The target is bacterial D-alanine--poly(phosphoribitol) ligase subunit 2.

Target sequence: MTTIHNQIRQYVDDNFLLGARDLQYGNSDSLLDLHILDSTGVLELILFLEQTWGIQVADTEMLPENLDSVDAIAAYVQRKQAIKTAA

Starting minibinder: PSLEERRRESRQRKMEKGIIRKPSVREVLLKFMRFHRMLERERERKGPGEDKEVEDAYGYLKKLLIGLQPAIERIFTPEEIEELYERVEREN

All structures and binding outcomes here are computational predictions, and none has been measured.

Is I19S/K22R/K63S/G67L a neutral change to the binder? No, it is predicted to be highly detrimental relative to the parent, the best design so far, which here is the starting one. Binder K63 rests against target L32 and forms a salt bridge with target D33, which serine cannot reproduce. G67L adds bulk beside target S39, while binder I19 and K22 make little contact. The variant cannot be placed reliably on the target, so lost charge and crowding are only possible causes.

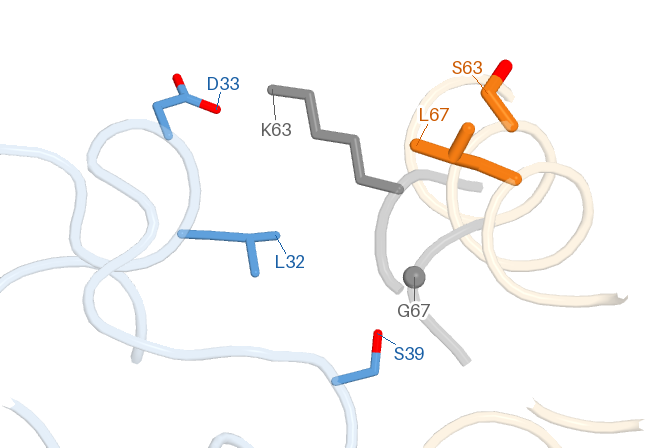
K63S and G67L overlaid on the parent's pose, with old side chains gray, new ones orange and target L32, D33 and S39 blue. The close-ups each come from a single predicted structure, whose polar contacts are dashed; the text counts only contacts that most of the models share.

Is I19H/G67S a gain-of-affinity pair of substitutions? No, it reduces predicted affinity. Binder I19 has no lasting contact, and binder G67 just grazes target S39. There may be little room for a side chain at position 67, but the variant's placement is uncertain, and both trials that change this glycine also change I19.

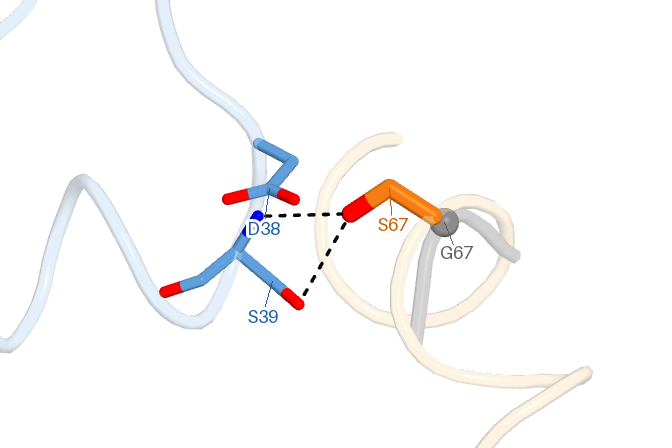
G67S beside target D38 and S39.

Which better describes V28F/F32M/F35M/L64A: a stronger binder than the parent, or a weaker one? A much weaker one, by prediction. Binder V28 lies against target T40 and L43, the two phenylalanines share target M62, and binder L64 meets target L32, S39 and V42. The replacements remain hydrophobic, yet no dependable binding mode emerges, suggesting that shape matters too.

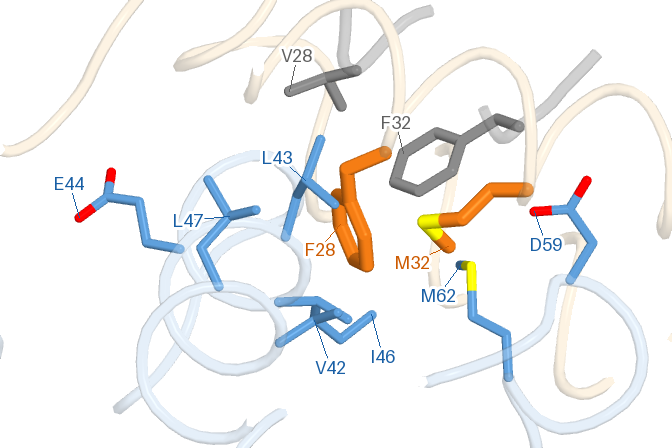
V28F and F32M overlaid on the parent's pose, near target L43, I46 and M62.

Rank F32R/L65H against the parent: which binds more strongly? The parent is predicted to, by a wide margin. Binder F32 touches target S39 and M62, whereas binder L65 has no regular target partner. Arginine would bring charge against a nonpolar methionine, and histidine might disturb the binder's own fold, but the modelled complex is too uncertain to tell.

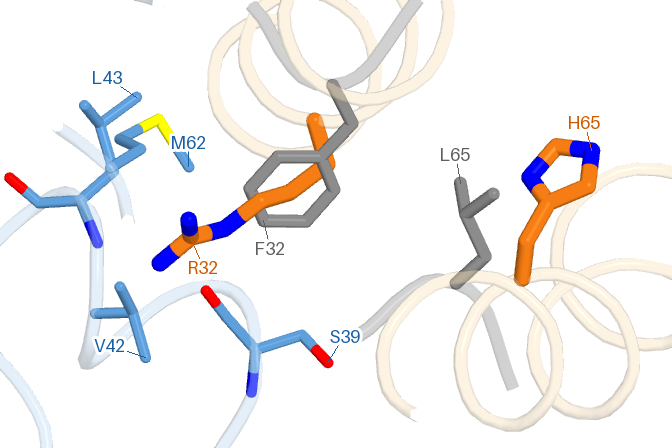
F32R and L65H overlaid on the parent's pose, near target S39, L43 and M62.

What's the verdict on R7Q/S10I/K31R/A57K? Very favourable: predicted binding improves greatly, and this variant becomes the parent. The binder shifts, and the early part of its first helix engages. Its Q7 hydrogen-bonds to the backbone of target F16 and I36, and its I10 settles against target L18; neither old residue had a stable contact. Binder R31 keeps lysine's hydrogen bond to the target V57 backbone but forms its salt bridge with target E50 instead of D59. Binder K57 leans on target L63, which alanine hardly reached.

Elsewhere, binder R6 gains a hydrogen bond to the target L18 backbone and binder K14 a salt bridge with target E44, while binder P23 and V28 give up some contacts. The broader interface plausibly explains the gain, though no single substitution can be credited.

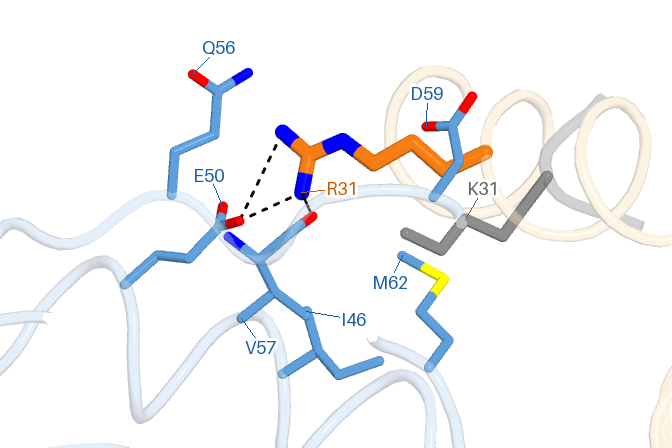
K31R near target E50, V57 and D59, with the old binder overlaid on the new pose.

Should Q7F/K14Y/F32I/K63R be avoided? Yes, predicted binding drops sharply. The aromatics at binder positions 7 and 14 find no lasting partners, forfeiting glutamine's hydrogen bonds and lysine's links to target N15 and E44. Binder F32, which in this parent spans target V42, L43, I46 and M62, becomes an isoleucine reaching only M62. Binder position 63 merely brushes target S39 either way.

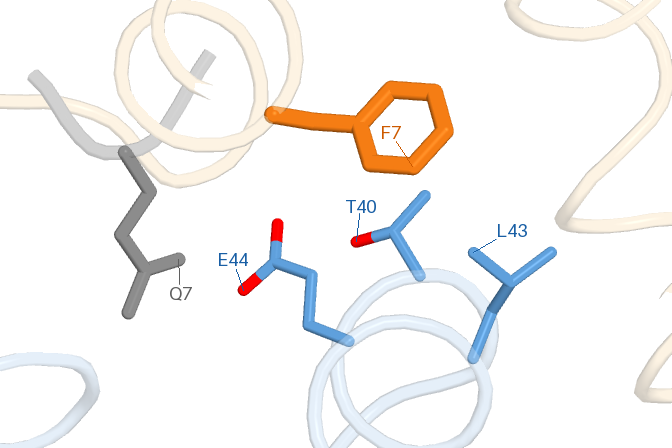
Q7F with target T40, L43 and E44, the old binder overlaid on the new pose.

Is R6I/Y60Q neutral as far as binding goes? No, it is computed to be very detrimental. Binder I6 touches target L17 and L18 but cannot supply arginine's hydrogen bond to the backbone there. Binder Q60 stays against target L63 and P64 and adds hydrogen bonds to target E65. However, the binder shifts and its Q7 loses target F16, so the new bonds apparently fail to repay the losses.

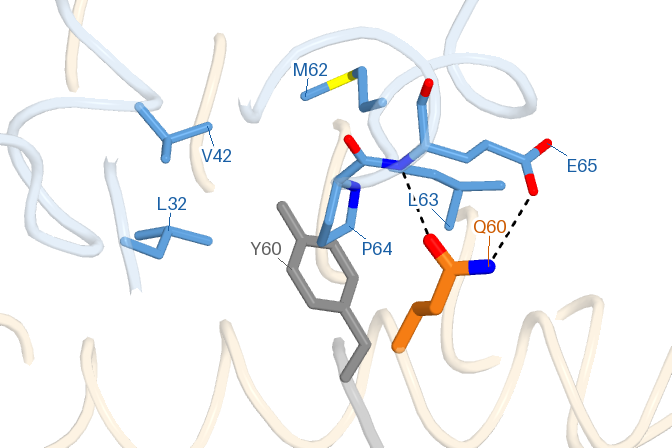
Y60Q beside target L63, P64 and E65.

Does Q7Y/I20Y/Y60A/L64V gain affinity? No, predicted affinity falls steeply. Alanine removes the binder ring lying on target L63 and P64, valine shortens the side chain meeting target S39 and V42, and bulky tyrosines replace residues contacting target F16 and E44. Any of these could matter, as the variant has no trustworthy placement.

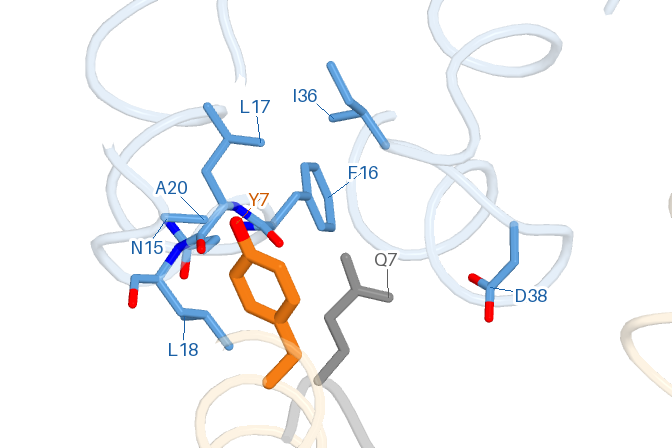
Q7Y overlaid on the parent's pose, near target F16, L18 and I36.

Is L3Y/I10A better described as stronger or weaker than the parent? Weaker, according to the prediction. Binder L3 and I10 rest on target L17 and L18 respectively, while their replacements only skim that loop, and binder R6 loses its hold there too. Medium-sized aliphatic side chains seem to suit these target leucines.

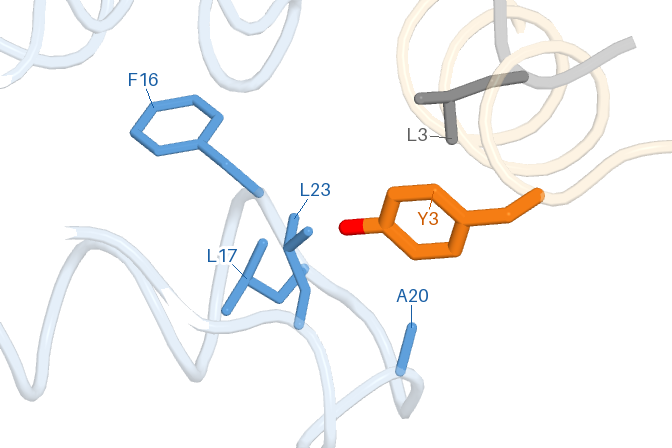
L3Y near target F16 and L17, with the old binder overlaid on the new pose.

Which binds more strongly, I10M/F32M/Y60F/L64E or the parent? The parent is predicted to be far stronger. Three substitutions are fairly conservative, but L64E puts a negative charge where leucine meets target S39 and V42, on an already acidic protein. Burying that charge is a plausible cost, although there is no reliable complex to confirm it.

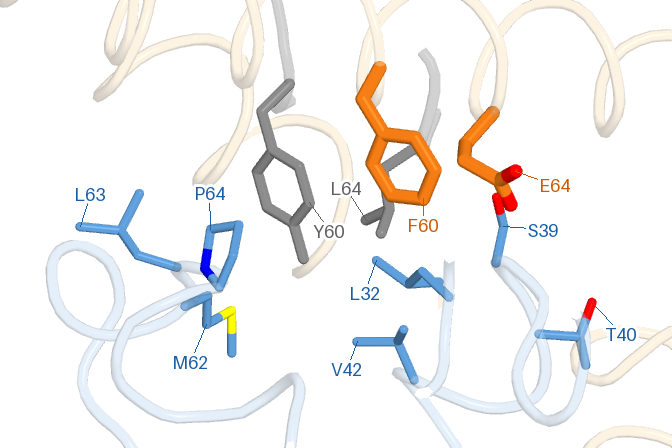
Y60F and L64E overlaid on the parent's pose, near target S39, V42, L63 and P64.

What's the verdict on F35S/L61F? Unfavourable, with much weaker predicted binding. Binder F35 covers target D59, T60 and L63, whereas serine offers only a hydrogen bond to the D59 backbone, and binder M38 also loses target T60. Binder F61 makes fuller contact with target M62 and L63 than leucine did, but apparently cannot replace the missing ring.

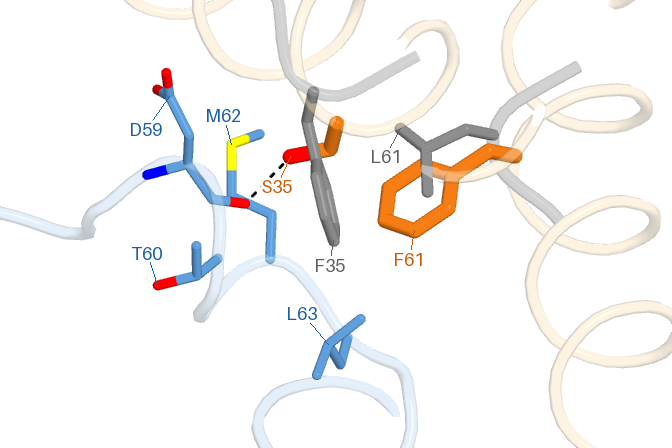
F35S and L61F beside target D59, T60, M62 and L63.

Should V25R/R31L be avoided? Yes, binding is expected to drop heavily. Leucine cannot make binder R31's salt bridge with target E50 or its hydrogen bond to the target V57 backbone. Meanwhile, V25R puts charge where valine touches target L43. Both look chemically mismatched, though the variant's position on the target is unresolved.

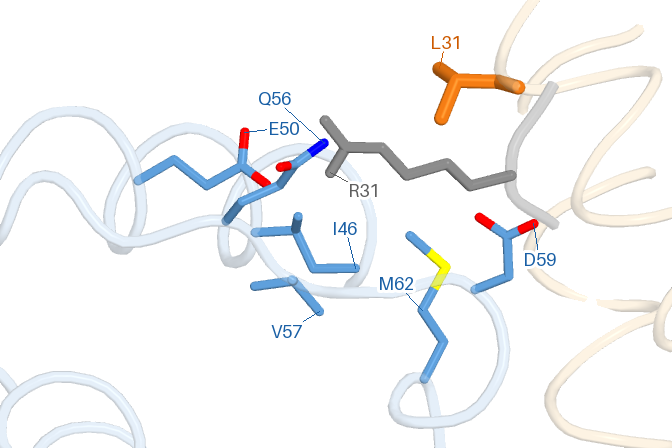
R31L overlaid on the parent's pose, near target E50, V57 and D59.

Is G18W/F32M a neutral change? No, it is predicted to be beneficial, and both substitutions pass into the new parent. Where glycine had no stable contact, binder W18 lies across target T40, L43 and E44 and hydrogen-bonds to E44, as tryptophan offers both a broad ring and an NH donor. Binder M32 keeps target L43 and M62 but loses V42 and I46. Binder K14 and R21 gain hydrogen bonds to target T40 and Q51 respectively, while binder L3 and R6 release target L17 and L18. Tryptophan's added contact may explain the improvement, but this trial does not separate the two substitutions.

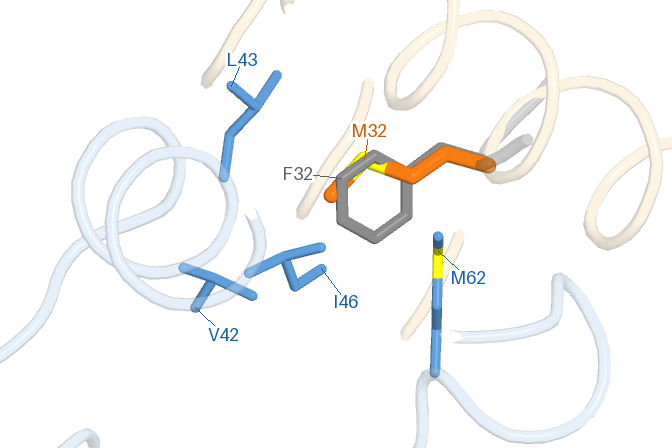
F32M beside target V42, L43, I46 and M62.

Is K14R/R31V/L64Q/L68M a gain-of-affinity combination? No, it greatly reduces computed affinity. Valine cannot maintain binder R31's polar bonds, and glutamine brings a polar group against target V42. The milder substitutions alter binder K14, paired with target E44, and binder L68, lying on target S39, T40 and L43. With no credible bound arrangement, the blame cannot be divided.

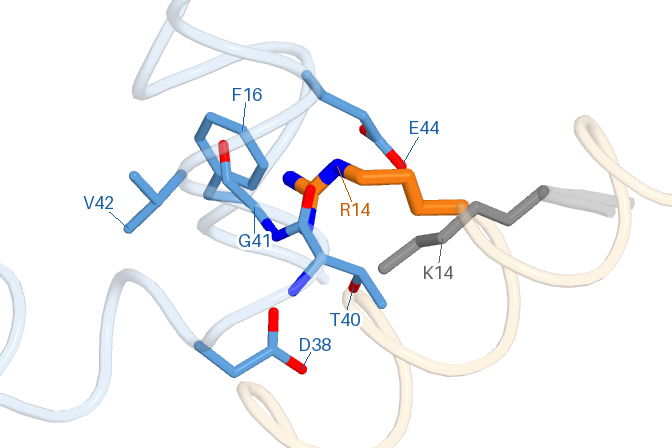
K14R overlaid on the parent's pose, near target D38, T40 and E44.

Which better describes K14R/W18A/V25I/Y60L: stronger than the parent, or weaker? Much weaker, in the prediction. Binder A18 loses all of tryptophan's contacts, and binder L60 keeps target P64 but loses L32 and L63. Binder R14 forms salt bridges with target D38 and E44, and binder I25 adds target L47, yet these gains seem too small to offset removing two aromatic rings.

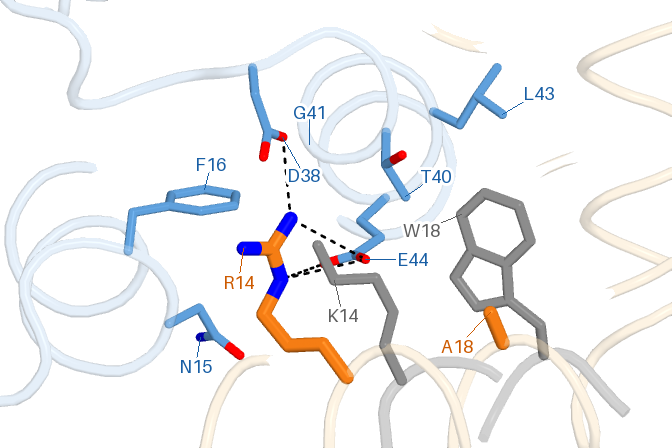
K14R and W18A beside target D38, T40, L43 and E44.

Rank F35N/Y60I against the parent: which holds the target more tightly? The parent, by a large predicted margin. Binder N35 hydrogen-bonds to the target D59 backbone but leaves T60 and L63, while binder I60 retains only target P64. Both original rings touch target L63, suggesting that covering this leucine is worth more than an extra hydrogen bond.

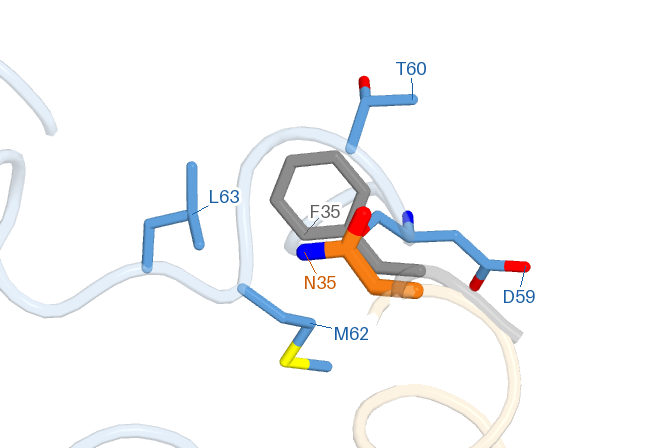
F35N beside target D59, T60, M62 and L63.

What's the verdict on K14R/W18G/R31K/K57A? Unfavourable, with weaker predicted binding. Binder K31 preserves arginine's contacts, and binder R14 again pairs with target D38 and E44. The likelier costs are the vanished tryptophan contacts, binder A57's poor reach to target L63, and the lost hydrogen bond between binder R21 and target Q51.

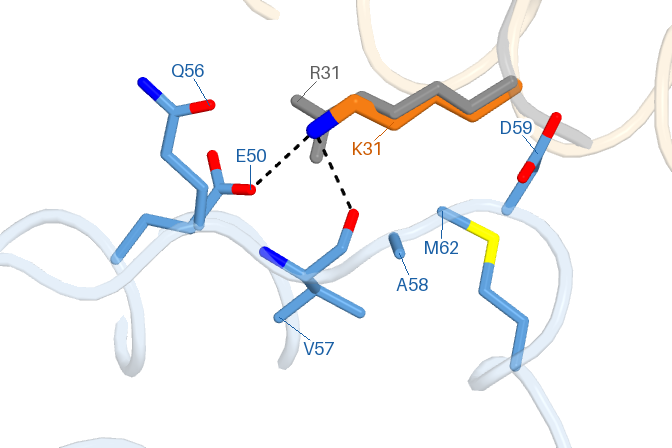
R31K beside target E50, V57, D59 and M62.

The best design overall carries R7Q/S10I/G18W/K31R/F32M/A57K and is predicted to bind far better than the start.

Final sequence: PSLEERQREIRQRKMEKWIIRKPSVREVLLRMMRFHRMLERERERKGPGEDKEVEDKYGYLKKLLIGLQPAIERIFTPEEIEELYERVEREN

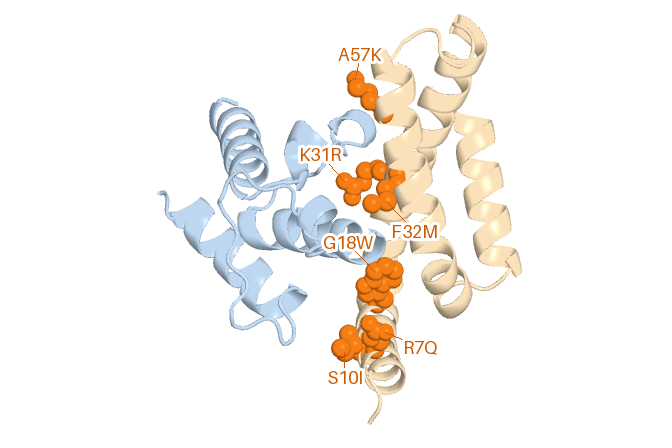
The whole final complex, with the target pale blue, the binder pale orange and side chains that differ from the start as orange spheres.

The predictions favor a binder that covers two neighbouring, largely nonpolar target patches, though every trial combines substitutions and individual preferences remain inferences. The target helix from S39 to L47 takes a large aromatic at binder position 18 and aliphatic side chains at 25, 28, 64 and 68. Methionine or phenylalanine at binder position 32 bridges to target M62. The second patch, target D59 to P64, suits the rings of binder F35 and Y60, flanked by binder M38 and K57.

Around this core, the predictions favor positive charge at binder positions 14 and 31, facing target E44 and E50, with position 31 also donating a hydrogen bond to the target V57 backbone. An aliphatic residue at binder position 10 extends the interface to target L18. They disfavor charged or polar residues at binder positions 25, 32 and 64, nonpolar ones at 31, and possibly any side chain at 67. Giving up the binder's rings at 18, 35 or 60 accompanies weaker predicted binding, even when new hydrogen bonds or salt bridges appear.